# A nanobody against a DUF167 domain-containing protein

The target is a DUF167 domain-containing protein from a Candidatus Saccharibacteria bacterium: MNVTKVTLTVKPNSKTDLVQKVGDELVVRVKARAVDGKANETVIKLVADYLGLPKTHLQIKRGATGKHKVIEIDT

The starting binder is this nanobody: DVQLQESGGGLVQAGGSLRLSCAASGSVDDFDVMGWWRQAPGKEREFVARIDNGGETILADSVKGRFTISIDSAENTLALQMNRLKPEDTAVYYCFANRGRQYWGQGTQVTVSS

Backbone model:
Amino acid sequence: MNVTKVTLTVKPNSKTDLVQKVGDELVVRVKARAVDGKANETVIKLVADYLGLPKTHLQIKRGATGKHKVIEIDT
Amino acid sequence: DVQLQESGGGLVQAGGSLRLSCAASGSVDDFDVMGWWRQAPGKEREFVARIDNGGETILADSVKGRFTISIDSAENTLALQMNRLKPEDTAVYYCFANRGRQYWGQGTQVTVSS
């Protein structure tokens, strides 16, 4: 996956925390009931773990309060 | 479940080189991301390098120009070539892989003496 930005969809109220690649995007499942700014820290951690990078390499670029987000990766 | 096993660690003098390998029970080509993290005594685990399934690599600033990460599909291993080693590179090095879940190896000790 050769990316400087990652597009993702957050699915709340899931049974487990999980990141799956679907085409060129990620689907991020979280146990939390909401897809607001409070959940962003969990989303960043899950995506960082998935990508094998420190959290400090990732920033939410777009969609901070919605389920459709763009994360920028610092290379 | 996937199991990862590191090898190639040891004692080396500053300026020297080591090559770490990480063997996987599944095919290394099936992971979305593989990489290396390290942990020195009394410190948090620190990112070293990662490689994705397209061959794109990211290395920590502290190792850029000295370390190279690669996948050897023929040997089914992830490798970390470490050149111009410094005492501050001393740590336990852990292999990491992701395919829906995270998998970690048990670690291999690298000790760099001055």
């Amino acid at each position: 996956m050769n990316v400087t930005k990652v597009t993702l969809t957050v699915k709340p109220n899931s049974k487990t925390d999980l990141v799956q690649k679907v085409g060129d995007e990620l689907v991020v499942r979280v146990k939390a009931r909401a897809v607001d700014g409070k959940a962003n820290e969990t989303v960043i951690k899950l995506v960082a773990d998935y990508l094998g990078l420190p959290k400090t390499h990732l920033q939410i670029k777009r969609g901070a309060t919605g389920k459709h987000k763009v994360i920028e990766i610092d290379t | 479940d996937v199991q990862l096993q590191e090898s190639g660690g040891g004692l080396v003098q500053a300026g020297g080189s080591l090559r770490l390998s990480c063997a996987a029970s599944g095919s290394v080509d099936d992971f979305d991301v593989m990489g290396w993290w390290r942990q020195a005594p009394g410190k948090e685990r620190e990112f070293v390098a990662r490689i994705d399934n397209g061959g794109e690599t990211i290395l920590a600033d502290s190792v850029k120009g000295r370390f190279t990460i690669s996948i050897d599909s023929a040997e089914n291993t992830l490798a970390l070539q470490m050149n111009r080693l410094k005492p501050e590179d001393t740590a336990v090095y852990y292999c990491f892989a992701n395919r829906g879940r995270q998998y970690w190896g048990q670690g291999t000790q690298v000790t760099v003496s001055s």

The site is the end of a target helix (D49, Y50, L51), the loop that follows (G52, L53, P54) and the target's last residue, T75. The nanobody meets it with its three variable loops, CDR1 to CDR3, and part of its framework. Residues are numbered sequentially, not by an antibody scheme.

All structures and binding outcomes here come from computation, not measurement. Each step alters the baseline, meaning the best design so far, and is judged against it.

## The loops around target Y50 and L51

The first step changes V to I at position 28 and D to N at position 32, both in CDR1. Predicted binding is about the same. Residue 28 has no steady target contact in either form. Like D32, N32 lies against target Y50 and hydrogen-bonds to it, now through the tyrosine's backbone. Binder V33 and R50 gain contact with target G52, while binder N98 leaves Y50. The starting design remains the baseline.

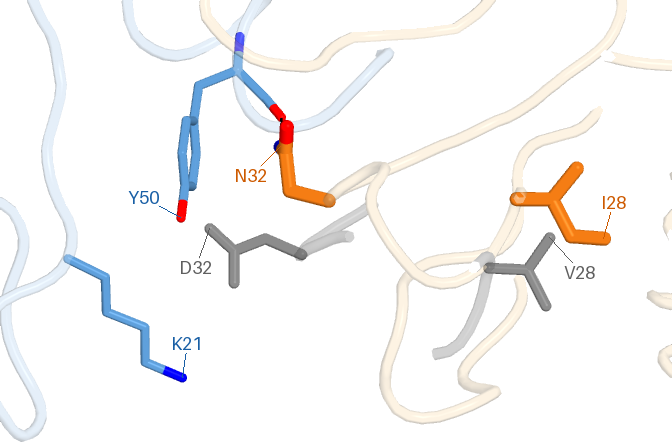
D to N at 32 and V to I at 28 near target K21 and Y50, with old side chains gray, new ones orange and target residues blue. Only one of the repeated predictions is pictured each time, with dashes for its possible hydrogen bonds; the text counts only contacts that most of the models share.

Changing G to P at position 100, in CDR3, makes predicted binding weaker. The glycine only grazes target L18 and V19, and the variant cannot be placed reliably on the target. Proline restricts the backbone, so it may deny the loop a shape it needs.

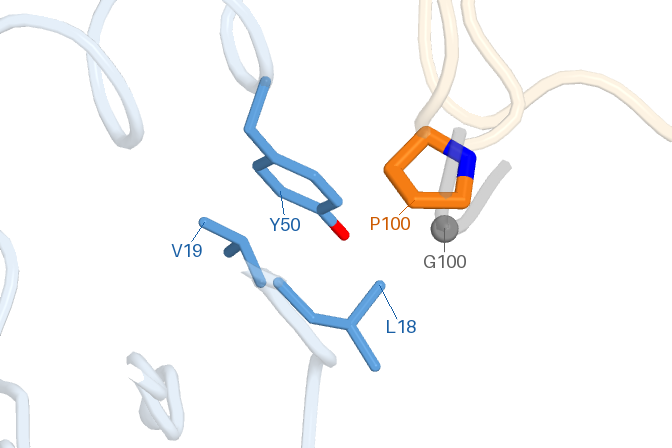
G to P at 100, with target L18, V19 and Y50.

Next come D to I at position 32 and N to F at position 53, in CDR2. Predicted binding is weaker, and the binding mode is uncertain. Isoleucine cannot make the side-chain hydrogen bond that D32 offers target Y50, while phenylalanine adds bulk where N53 just brushes target K21. Either could be responsible.

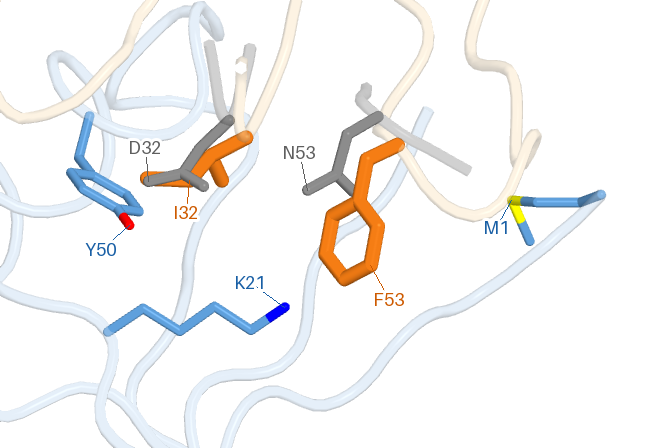
D to I at 32 and N to F at 53, with target M1, K21 and Y50.

With R to S at position 50 and G to S at position 54, both in CDR2, predicted binding is much weaker. Binder R50 hydrogen-bonds to the backbone of target L51 and rests on L53, whereas G54 has no steady contact. No dependable pose emerges. Serine is probably too short to replace the arginine, though losing the glycine could also matter.

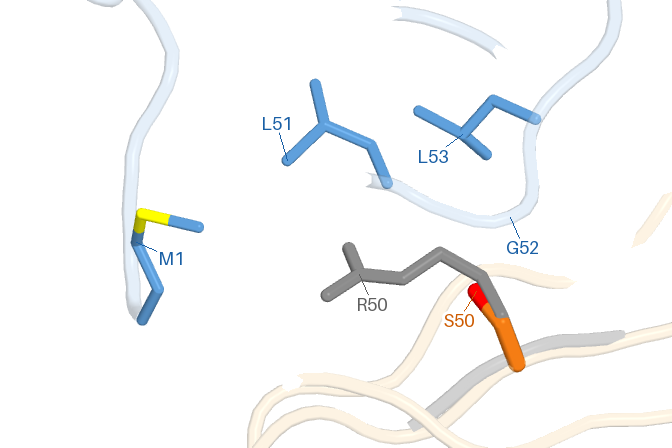
R to S at 50, overlaid on the baseline pose, with target M1, L51, G52 and L53.

Taken alone, V to I at position 28 leaves predicted binding essentially unchanged. Neither side chain engages the target steadily, so the extra carbon seems to have nothing to act on. The baseline keeps its valine.

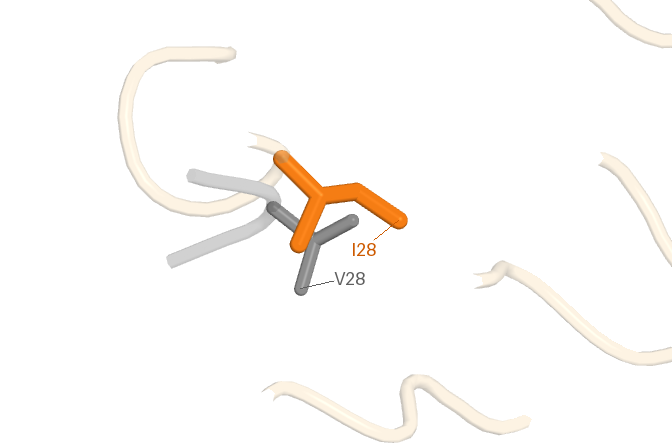
V to I at 28, with no target residue near enough to draw.

## The helix end and the loop beyond it

This step pairs D to N at position 32 with Q to N at position 102, in CDR3. Predicted binding is much stronger, and both changes enter the baseline. Q102 simply rests against target D49; the shorter N102 keeps that contact and adds a hydrogen bond, for which an amide and a carboxylate are well matched. N32 still touches target Y50, without a hydrogen bond. As the pose shifts, binder N98 moves from Y50 to D49, and binder V33 and R50 reach target G52. Since N32 made little difference earlier, N102 is the likelier cause, but it is not tested alone.

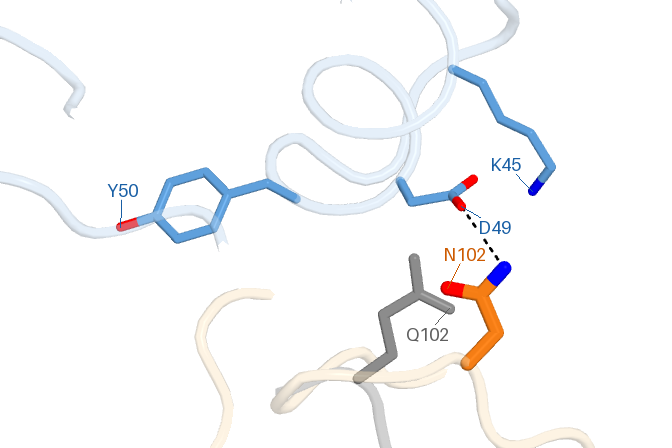
Q to N at 102, with target K45, D49 and Y50.

Changing I to R at position 58, in CDR2, and F to W at position 96, in CDR3, gives much weaker predicted binding. In the baseline, I58 sits against target L53 and T75, and F96 covers G52. The variant has no trustworthy pose. A charge beside the leucine or a larger ring over the glycine could each spoil a close nonpolar fit.

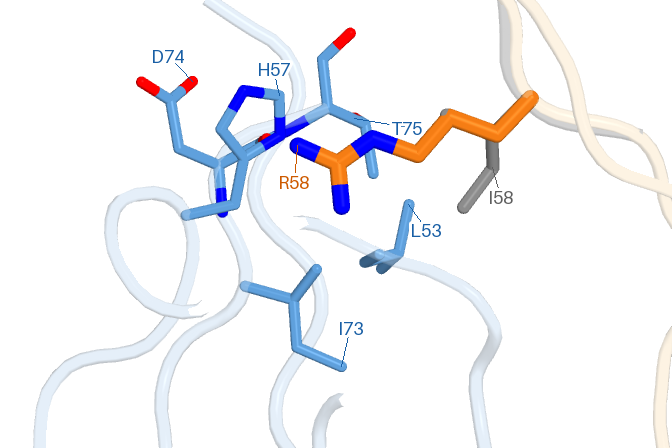
I to R at 58, overlaid on the baseline pose, with target L53, H57, I73, D74 and T75.

For V to E at position 33, in CDR1, with R to F at position 50, predicted binding is much weaker. V33 nestles against target L51 and G52, a spot likely to disfavor a charge. Phenylalanine cannot reproduce the arginine's hydrogen bond to the L51 backbone. The variant's placement is unresolved, and neither change can be singled out.

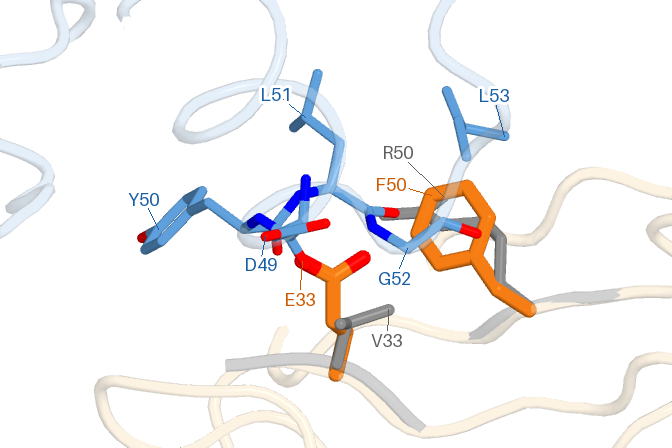
V to E at 33 and R to F at 50, overlaid on the baseline pose, with target D49 through L53.

The following step combines N to M at position 32 with N to H at position 98, in CDR3. Predicted binding comes out much weaker, with no clear pose. Baseline N32 touches target Y50, while N98 lies against D49 and can hydrogen-bond to its backbone. Both replacements are larger and may not fit around the helix.

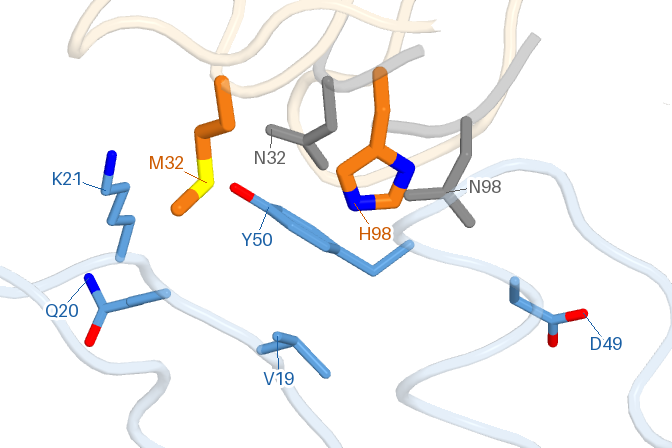
N to M at 32 and N to H at 98, with target V19, Q20, K21, D49 and Y50.

At the same sites, N to P at position 32 and N to R at position 98 also make predicted binding much weaker. Arginine could in principle pair with target D49, but no reliable complex supports that idea. Its length may be awkward here, or proline may distort CDR1 beside Y50.

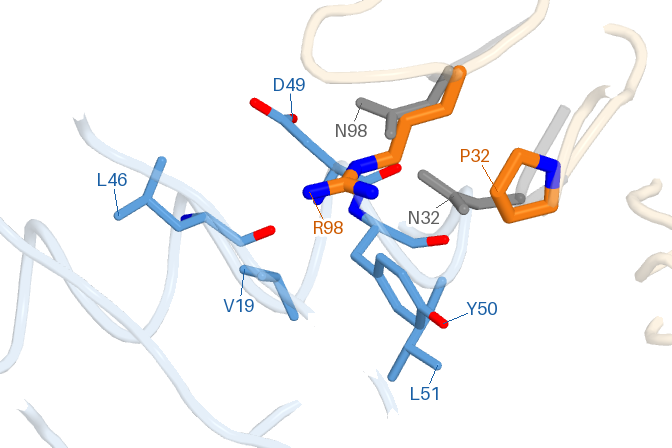
N to P at 32 and N to R at 98, overlaid on the baseline pose, with target V19, L46, D49, Y50 and L51.

A single change, N to K at position 102, makes predicted binding much weaker. The lysine stays against target D49 and forms a salt bridge in place of the asparagine's hydrogen bond. Binder N32 gains a hydrogen bond to the Y50 backbone, but N98 loses its contact with D49. The longer side chain may disturb how CDR3 sits: pairing opposite charges does not guarantee a better interface.

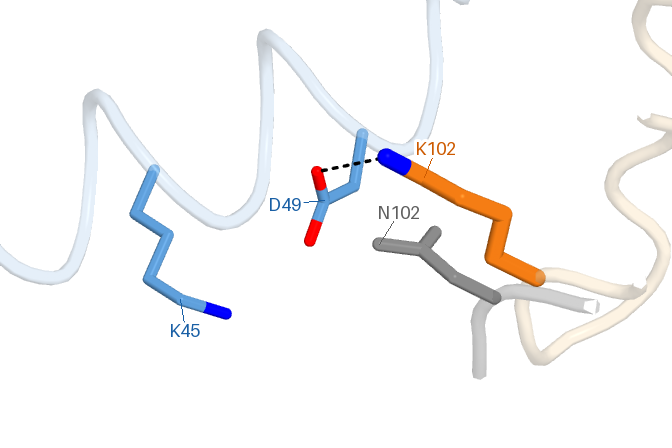
N to K at 102, with target K45 and D49.

With V to L at position 33 and L to I at position 59, in CDR2, predicted binding is much weaker and the pose is in doubt. L59 only skims target T75, whereas V33 lies directly on L51 and G52. Crowding at 33 is plausible, although the two changes are not separated.

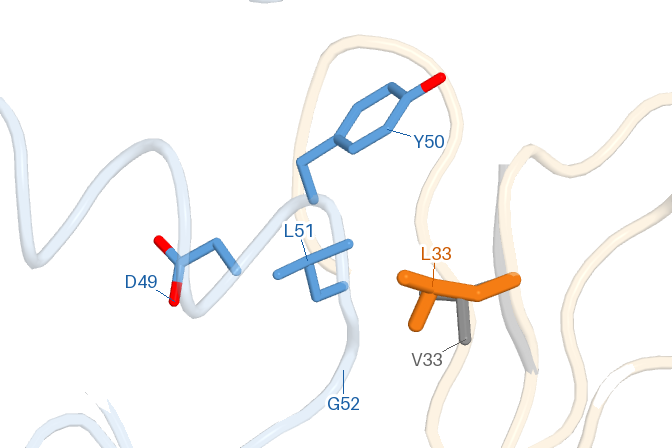
V to L at 33, overlaid on the baseline pose, with target D49 through G52.

Much weaker predicted binding follows F to Y at position 96 with N to D at position 98. Tyrosine adds a hydroxyl to the ring covering target G52, and aspartate puts a negative charge where N98 meets the negative D49. Repulsion is a reasonable guess, but there is no firm pose to confirm it.

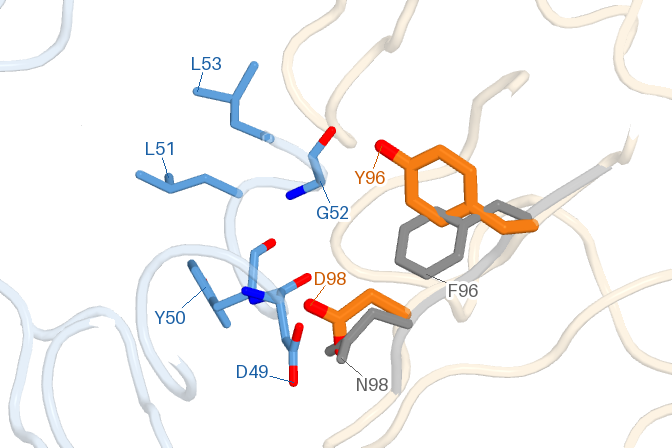
F to Y at 96 and N to D at 98, overlaid on the baseline pose, with target D49 through L53.

Combining F to R at position 96 with N to K at position 102 gives weaker predicted binding. R96 gives up the phenylalanine's contact with target G52 for a salt bridge and a backbone hydrogen bond to D49. K102 also bridges to D49, but comes close to the like-charged target K45. Again binder N32 bonds to the Y50 backbone and N98 loses contact with D49. The drop is smaller than with K102 alone, so R96 may partly compensate.

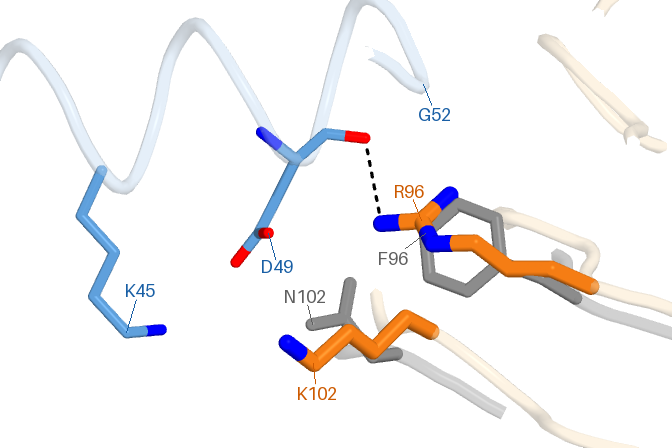
F to R at 96 and N to K at 102, with target K45, D49 and G52.

## CDR1 and the neighboring loops

When N to M at position 32 accompanies V to L at position 33, predicted binding is much weaker. These neighbors normally span target Y50, L51 and G52, and the variant finds no convincing placement. Enlarging both may hold CDR1 away from the helix end.

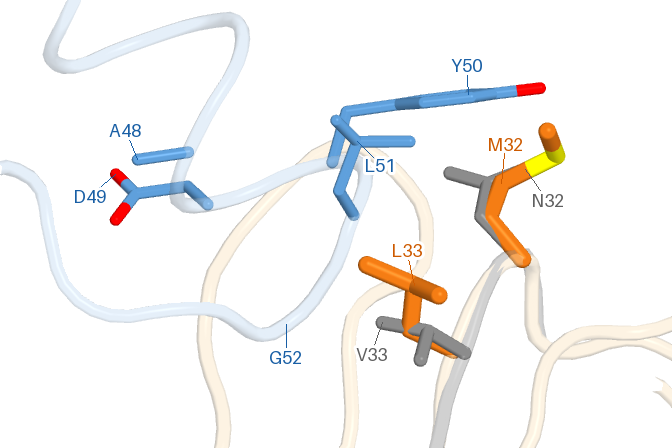
N to M at 32 and V to L at 33, overlaid on the baseline pose, with target A48 through G52.

Changing R to G at position 99, in CDR3, makes predicted binding stronger, and this design becomes the baseline. Neither residue touches the target steadily, so contacts do not explain the gain. Glycine might let the loop settle more easily.

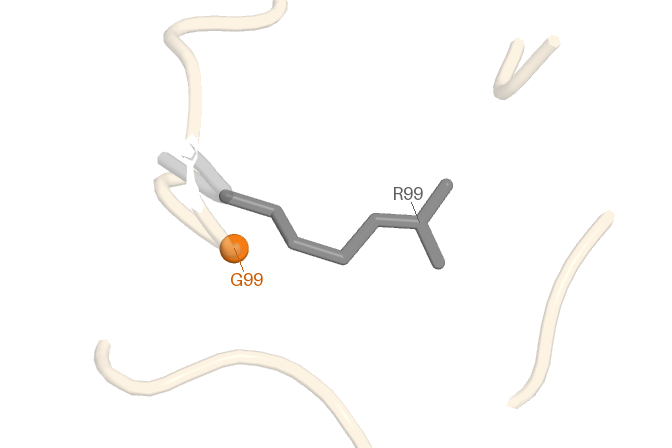
R to G at 99, with no target residue near enough to draw.

For V to A at position 33 with I to V at position 58, predicted binding is much weaker and the pose uncertain. Both changes remove carbon from nonpolar contacts, with target L51 and G52 at 33 and with L53 and T75 at 58. The smaller side chains may leave gaps.

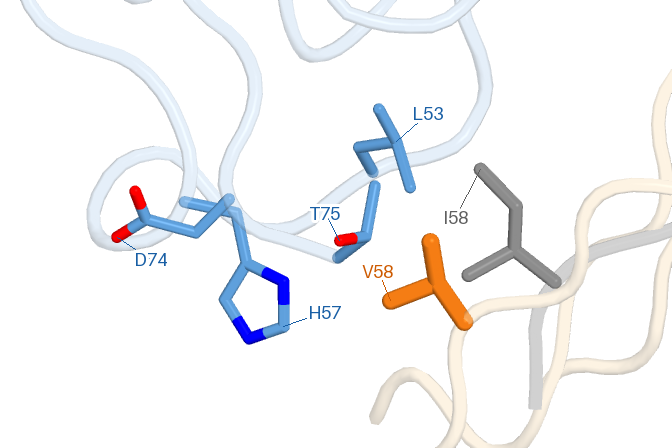
I to V at 58, with target L53, H57, D74 and T75.

On its own, N to W at position 32 makes predicted binding much weaker. Tryptophan might seem a natural partner for the ring of target Y50, which N32 touches, yet no credible pose results. The space probably suits a smaller residue.

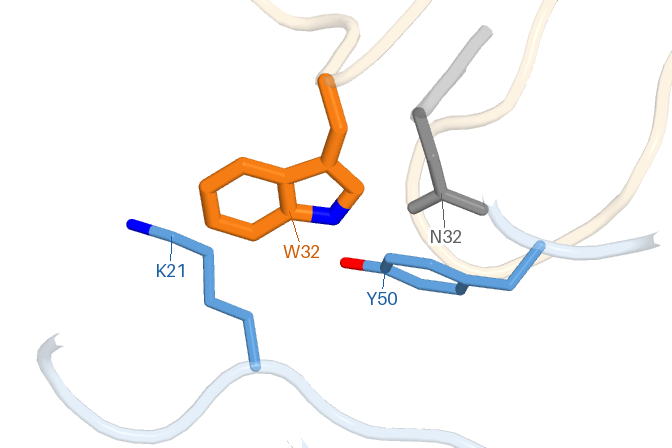
N to W at 32, with target K21 and Y50.

## The whole interface

The best design carries D to N at position 32, R to G at position 99 and Q to N at position 102. Its predicted binding is much stronger than the starting nanobody's, and its interface is modelled with confidence.

Its sequence is: DVQLQESGGGLVQAGGSLRLSCAASGSVDDFNVMGWWRQAPGKEREFVARIDNGGETILADSVKGRFTISIDSAENTLALQMNRLKPEDTAVYYCFANGGRNYWGQGTQVTVSS

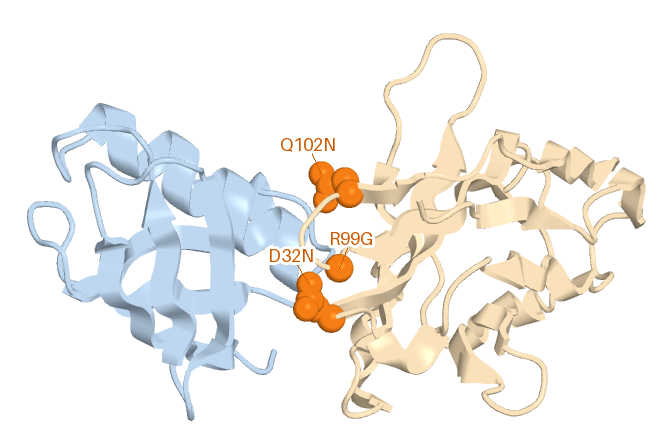
The final complex, with the target pale blue, the binder pale orange and the side chains that differ from the start as orange spheres.

Along the target helix, the predictions favor compact polar side chains: binder N102 hydrogen-bonding to D49, N98 alongside it, and N32 against Y50. Glycine is preferred to arginine at binder position 99, despite making no steady contact.

Around target L51 to P54, they favor keeping the existing nonpolar fit. Binder V33 meets L51 and G52, F96 covers G52, and I58 lies against L53 and T75, while binder R50 hydrogen-bonds to the L51 backbone. Support for these choices comes from paired changes, so their individual weights are uncertain. Framework W37 and F47 cover target L53 and P54, and binder K64 bonds to the T75 backbone, but none of the three is varied.

The clearest things to avoid in the binder, according to the predictions, are tryptophan at 32, proline at 100 and lysine at 102, even with its salt bridge to target D49. Resizing or charging the side chains at 33, 58 and 96 also looks risky.